# Side-chain substitutions in a nanobody directed at an acyl carrier protein

The nanobody covered a largely helical surface of an acyl carrier protein from Acidobacteriota, where charged side chains lay beside hydrophobic ones and an adjoining loop. All structures and binding outcomes were computed, not measured.

Target sequence: MSESVSPEVLTRVLRTLAETQKLPFEQVTPEATFEQLNIDSLDGINILFALENEFDINIPDESARLVRNVRQLAEGVQKLINEKPAPAA

Starting nanobody: QVQLVESGGGLVQAGGSLRLSCAASGNISAYLTYGWYRQTPGSQRELVATIFIDRNTGAGNTNYVDSVKGRFTISGDNAKNTVYLQMSSLKPEDTAVYYCNLLDFDAEVDKYYPYWGQGTQVTVSS

This is the structural model for those sequences.
């Protein structure tokens, strides 16, 4: 069963999205949809790269296509973090 | 109401070190994501480093932009509601106004609240 997103992951996703898109923090809420934030497909690619770097994960394109708002994005990121192998060091 | 007060800026020669502080006062929640940003005139403010702090369990993950990795360290003191940016091996291109940002997440109402300090000047001379 998928785990709920932790406050740490949620807030880091919110900050990453706001930074990548140059959006005011007030607009980037967990319930905000990508449509409401005017995030197009090119913006989406940039956001995914930023999240991969922020969390040191790989985000498959297929998983990203099912995400419609910030909370769902954060939940997906949490799942990928939980599935990540332990670091070599 | 939360207030952030930066301190520790100043003039330093290249290769030197500075430690910036960001003290938070007021009614802060349990889940805090601090960020240090910097800005030069005519440019957009840019992120430098972040730290997540769960006040109940202690500090969590930190992150850095590539240009400061290995030179800057962000840390927190949960008892003092303060975060620090230790800057070492400073370069003239590190010259900027440094701002502290806090995203204070209130999980009970599912909202976060952004706060900014007024900034502290760091000047690195060659």

Residues are numbered sequentially along each chain, not by an antibody scheme. Each design was compared with the current lead, initially the starting nanobody.

## 1. Y112->W + P114->I

In the binder's CDR3, Y112 touched target L14 and V28 and hydrogen-bonded to the backbone of F25 and V28, while P114 lay against F25. With both substitutions, predicted affinity fell sharply, and they were discarded. No reliable binding pose emerged. Added bulk or the loss of proline's rigidity may have disturbed the loop.

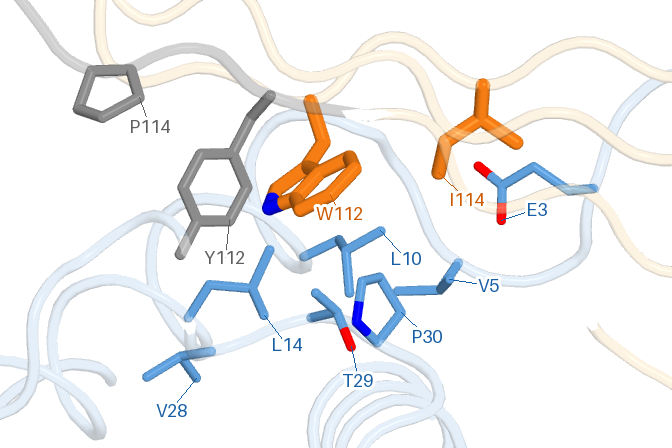
Y112->W + P114->I near target L10, L14 and V28, with old side chains gray, new ones orange and target residues blue. The close-ups each come from a single predicted structure, whose polar contacts are dashed; the discussion ignores those that don't recur across predictions.

## 2. T33->D + V109->T

Binder T33 (CDR1) hydrogen-bonded to target T11 and made a backbone hydrogen bond with R15; V109 (CDR3) had no persistent contact. The pair improved predicted binding and became the current lead. D33 still touched T11, kept the backbone bond and added a salt bridge to R15, while T109 stayed clear of the target. Charge pairing was the likely benefit, although neither substitution was tested alone.

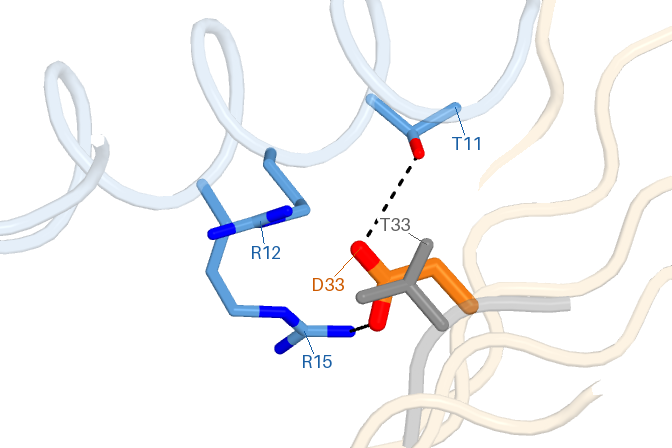
T33->D beside target T11, R12 and R15.

## 3. D33->Y

Binder D33 touched target T11 and held R15 through its salt bridge and backbone bond. The tyrosine variant was predicted to be a far worse binder than the current lead and was dropped. It had no dependable pose, probably because a large neutral ring fitted poorly and could not pair with arginine's charge.

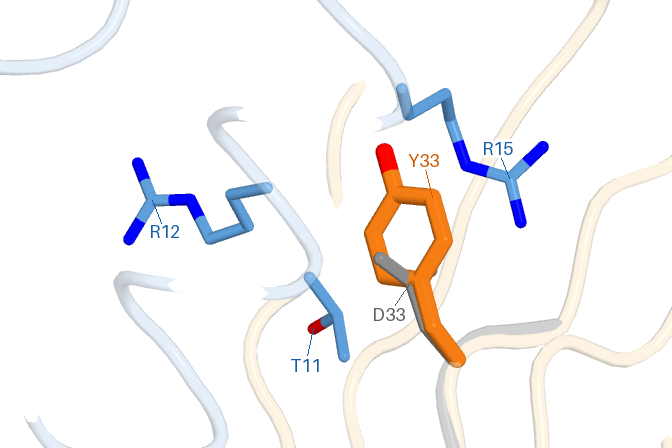
D33->Y laid onto the earlier pose, near target T11, R12 and R15.

## 4. T50->P

Binder T50 (CDR2) rested against target R15. With proline there, affinity was expected to stay about the same, so threonine remained. P50 only grazed R15, suggesting that this contact contributed little.

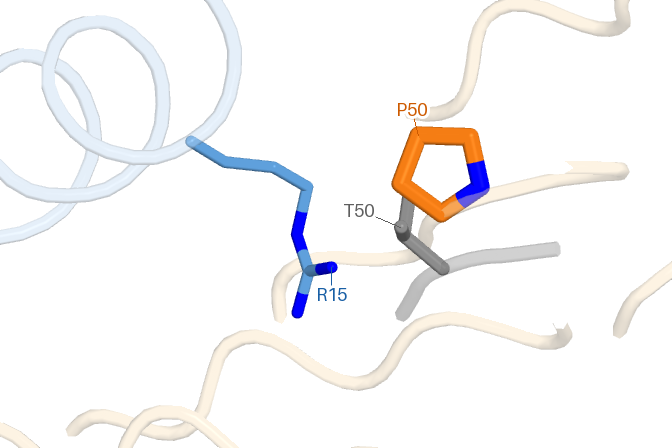
T50->P beside target R15.

## 5. F52->M + D110->Y

Binder F52 (CDR2) lay against target P7 and E8, and D110 (CDR3) formed a salt bridge with R71. The substitutions greatly weakened predicted binding and were rejected. No convincing pose was found, and this design alone could not distinguish loss of the ring from loss of the charge.

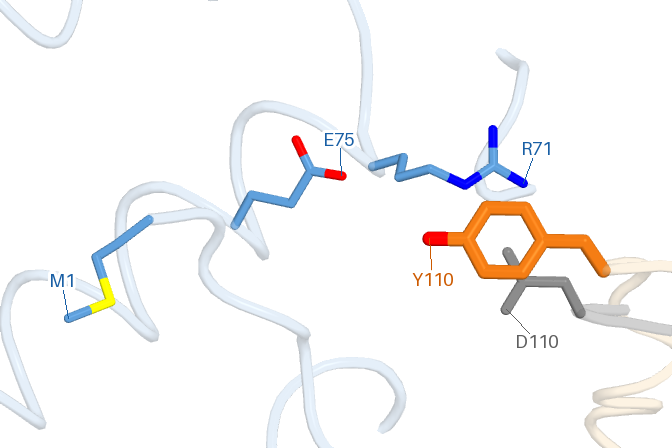
D110->Y near target M1, R71 and E75.

## 6. L103->F

Binder L103 (CDR3) contacted target R15 and F25. The phenylalanine variant was a worse predicted binder than the current lead, so leucine stayed. F103 touched L14 and R15 but not F25. Binder D33 lost its backbone bond to R15, and framework Y37 lost its hydrogen bonds to target R15 and E19, suggesting that the larger ring disrupted this polar network.

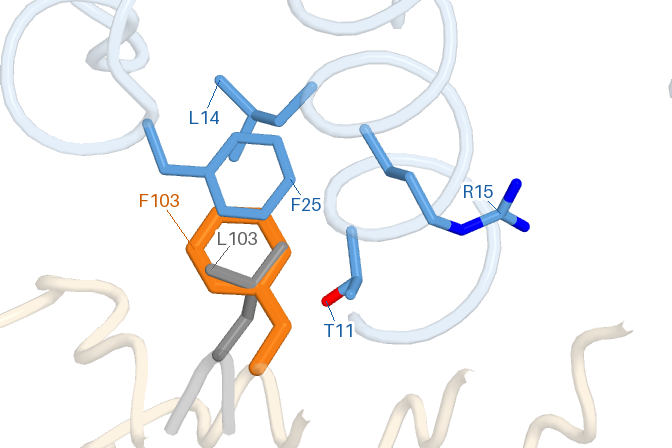
L103->F among target T11, L14, R15 and F25.

## 7. D33->G + F105->L

Binder D33 paired with target R15, while F105 (CDR3) covered P7, L10 and T11. With both replaced, computed affinity dropped steeply, and the design was set aside. No reliable pose remained. Removing the charge, shrinking the hydrophobic side chain or both could have been responsible.

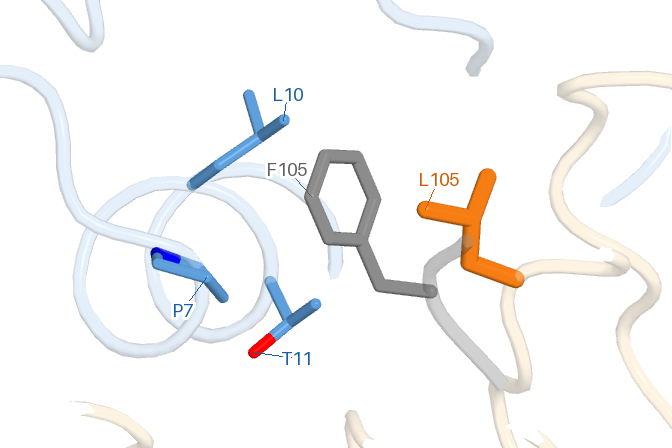
F105->L laid onto the earlier pose, near target P7, L10 and T11.

## 8. P114->Y

Binder P114 sat against target F25. Tyrosine weakened predicted binding and was not kept. Y114 touched F25 and E26 and hydrogen-bonded to the V28 backbone, so the added contacts did not explain the result. Proline may have helped maintain the shape of CDR3.

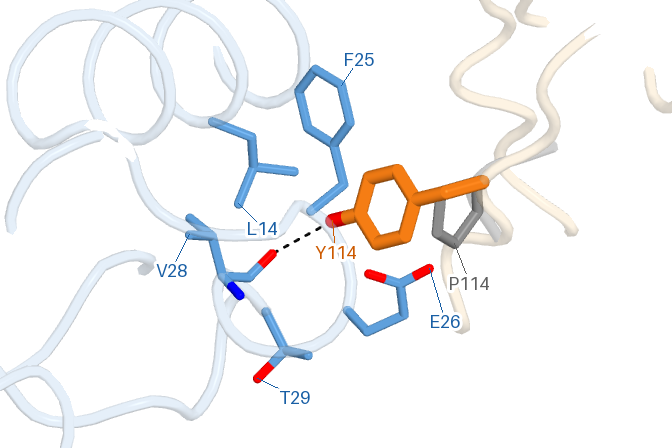
P114->Y near target F25, E26 and V28.

## 9. F52->L

The ring of binder F52 met target P7 and E8. The leucine variant was modelled as a much poorer binder than the current lead and was discarded. It yielded no trustworthy pose, suggesting that hydrophobicity alone could not replace a broad, flat ring against this helix.

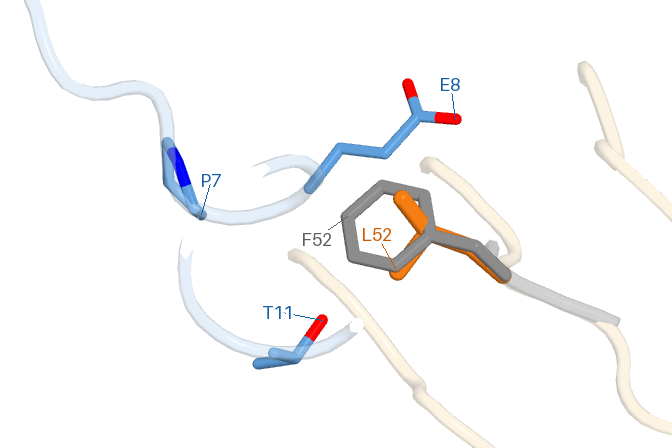
F52->L laid onto the earlier pose, near target P7, E8 and T11.

## 10. D110->Y

Binder D110 was salt-bridged to target R71. With tyrosine as the only substitution, predicted affinity hardly moved, and the current lead stood. Y110 touched L10 and R71 and hydrogen-bonded to R71, apparently compensating for the lost salt bridge. This pointed to F52->M as the likelier liability in design 5.

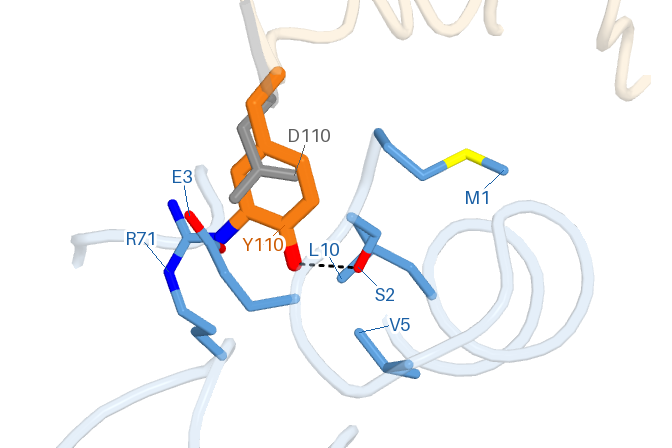
D110->Y near target V5, L10 and R71.

## 11. Y112->M

Binder Y112 touched target L14 and hydrogen-bonded to the backbone of F25 and V28. Methionine improved predicted binding and entered the current lead. M112 kept the L14 contact without those bonds, so the contacts offered no direct explanation. A slender, flexible side chain may have suited this hydrophobic patch better than a ring.

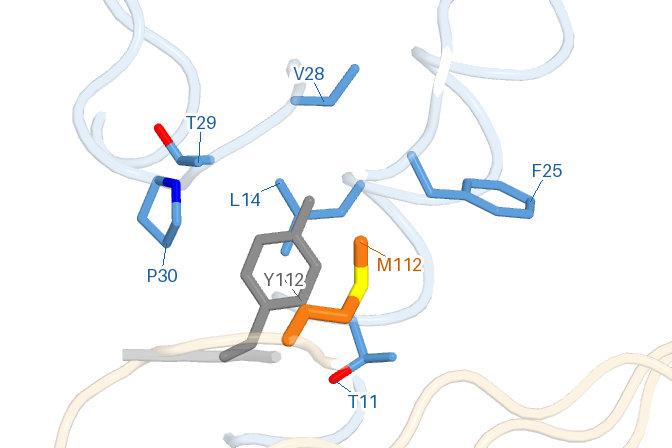
Y112->M near target L14, F25 and V28.

## 12. D110->E

Binder D110 still formed its salt bridge with target R71. The glutamate variant was a better predicted binder and became the current lead. E110 preserved the bridge and touched L10 and P30, despite lying near negatively charged E31. Its extra methylene probably allowed packing and charge pairing together.

Elsewhere, binder D33, F52 and F105 gained contact with target R15, R12 and T11, respectively. Binder L47, F52 and W116 lost contact with E19, P7 and F25, respectively.

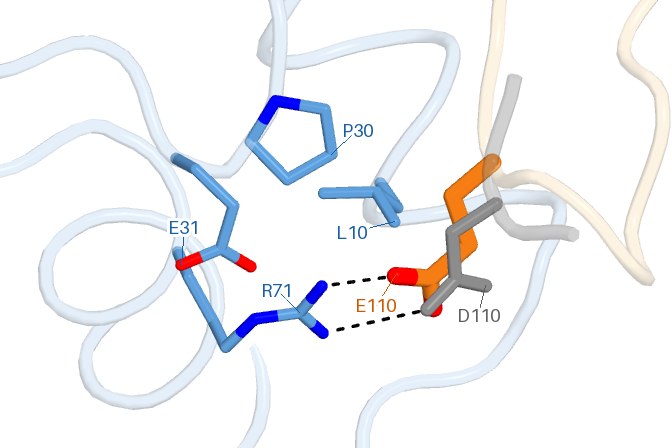
D110->E among target L10, P30, E31 and R71.

## 13. Y31->I

Binder Y31 (CDR1) lay against target P7. With isoleucine, affinity was expected to fall substantially, so tyrosine was retained. I31 still touched P7, but binder F105 lost target P7 and T11, and E110 lost L10. The tyrosine ring may have helped seat these CDR3 residues.

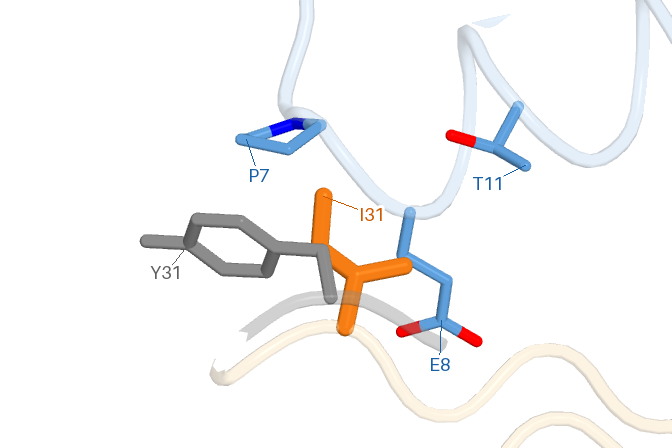
Y31->I near target P7, E8 and T11.

## 14. I28->L + F105->M

Binder I28 (CDR1) made no lasting contact, whereas F105 covered target P7, L10 and T11. The pair had little effect on predicted binding and was not carried forward. L28 remained off the target, and M105 kept L10 and T11 but not P7. Binder L47 regained target E19, while D33 lost its packing against R15. Methionine apparently preserved enough hydrophobic contact.

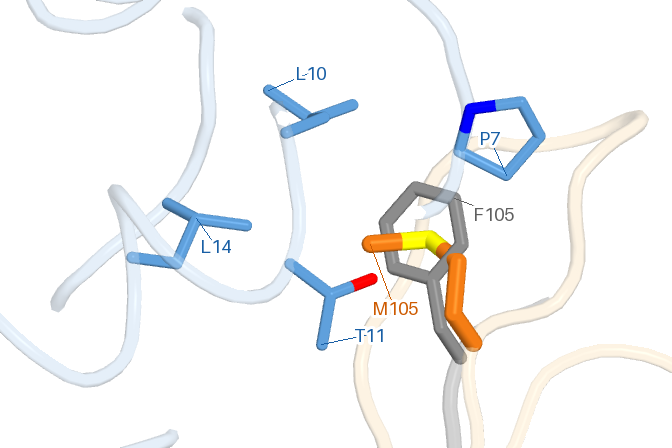
F105->M near target P7, L10, T11 and L14.

## 15. N101->W + E110->W

Binder N101 (CDR3) hydrogen-bonded to target R15, and E110 paired with R71 while touching L10 and P30. The double tryptophan variant was predicted to bind far worse than the current lead and was rejected. No credible pose emerged. Either bulky ring might have crowded the interface or displaced a useful polar interaction.

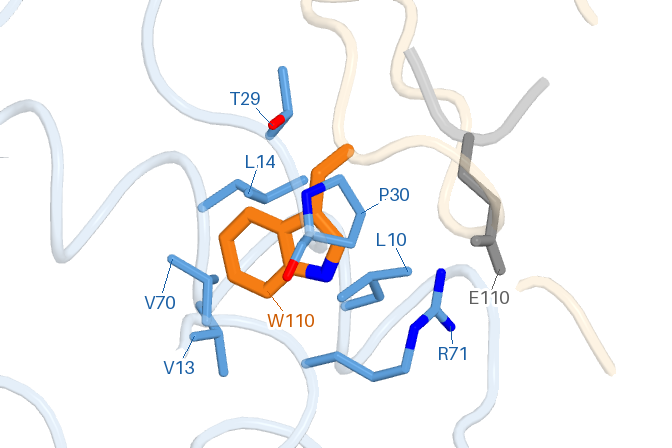
E110->W laid onto the earlier pose, near target L10, P30 and R71.

## 16. T50->I + F105->W

Binder T50 contacted target R15, and F105 contacted P7, L10 and T11. With both enlarged, predicted affinity declined severely, and neither substitution was kept. The model gave no dependable pose. Crowding was plausible but could not be assigned to either site.

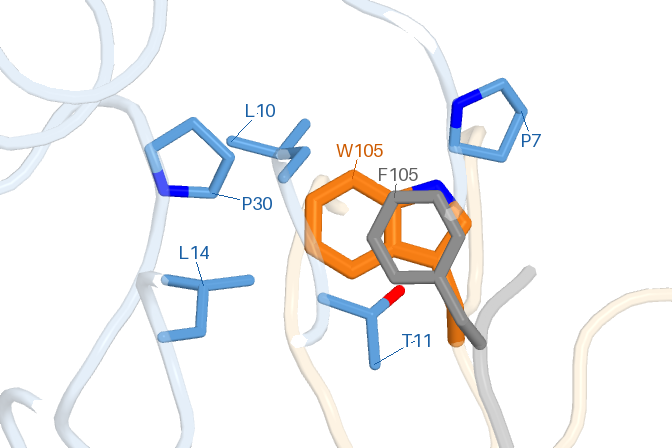
F105->W laid onto the earlier pose, near target P7, L10 and T11.

## 17. F52->L

In the current lead, binder F52 now spanned target E8, T11 and R12. Leucine greatly weakened predicted binding here too and was dropped. L52 kept E8 and T11 but missed R12, while binder F105 lost target T11 and E110 lost L10. As in design 9, the ring appeared to steady the wider interface.

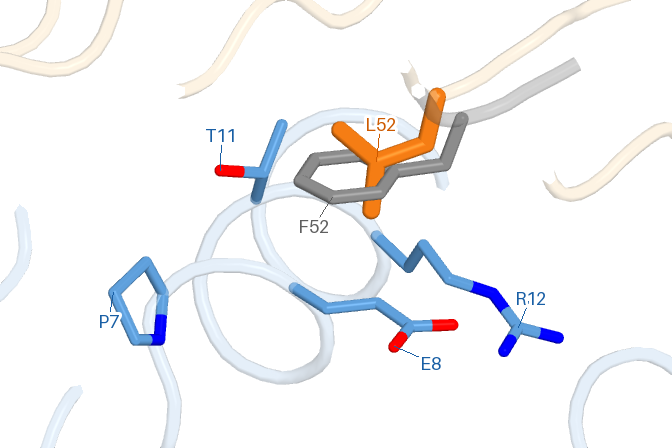
F52->L near target E8, T11 and R12.

## 18. T50->Y + F52->H

Binder T50 touched target R15, and F52 touched E8, T11 and R12. This variant was a far worse predicted binder, leaving the current lead unchanged. No reliable pose was obtained. Bulk at 50 or a smaller, more polar ring at 52 could have been the cause.

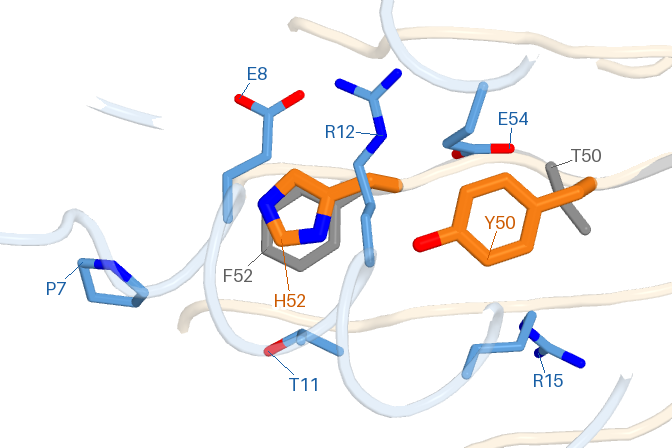
T50->Y + F52->H laid onto the earlier pose, near target E8, T11, R12 and R15.

## Final design and target preferences

The best design was design 12, carrying T33->D + V109->T + D110->E + Y112->M. It was predicted to bind far better than the starting nanobody, with moderate confidence in the modelled interface.

Final nanobody: QVQLVESGGGLVQAGGSLRLSCAASGNISAYLDYGWYRQTPGSQRELVATIFIDRNTGAGNTNYVDSVKGRFTISGDNAKNTVYLQMSSLKPEDTAVYYCNLLDFDAETEKMYPYWGQGTQVTVSS

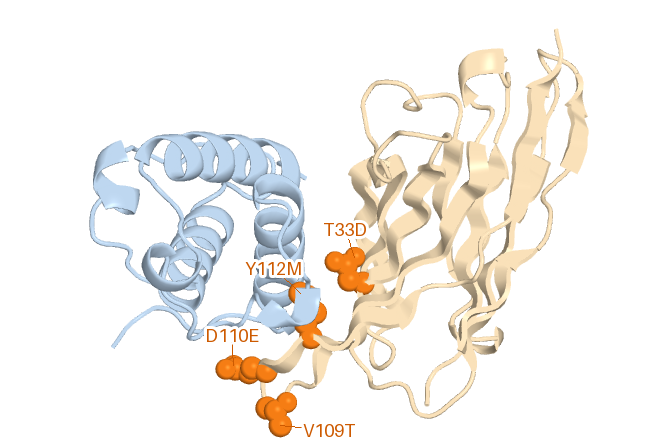
The final complex, with the target pale blue, the binder pale orange and side chains differing from the start as orange spheres.

The predictions favored acidic partners for target R15 and R71: aspartate at binder position 33 and the longer glutamate at 110. Around R15, they favored leucine at binder 103, alongside hydrogen bonds from Y37 and N101. Along the target helix from P7 to R12, binder Y31 and F52 were best left aromatic, while 105 accommodated phenylalanine or, in a paired substitution, methionine. Near target L14 and F25, methionine at binder 112 and proline at 114 were preferred.

The predictions argued against aliphatic replacements for binder Y31 and F52, and against rings at 33, 103 and 114, even where a ring added contacts. Every design that introduced tryptophan also fared poorly, although each carried another substitution that may have been responsible.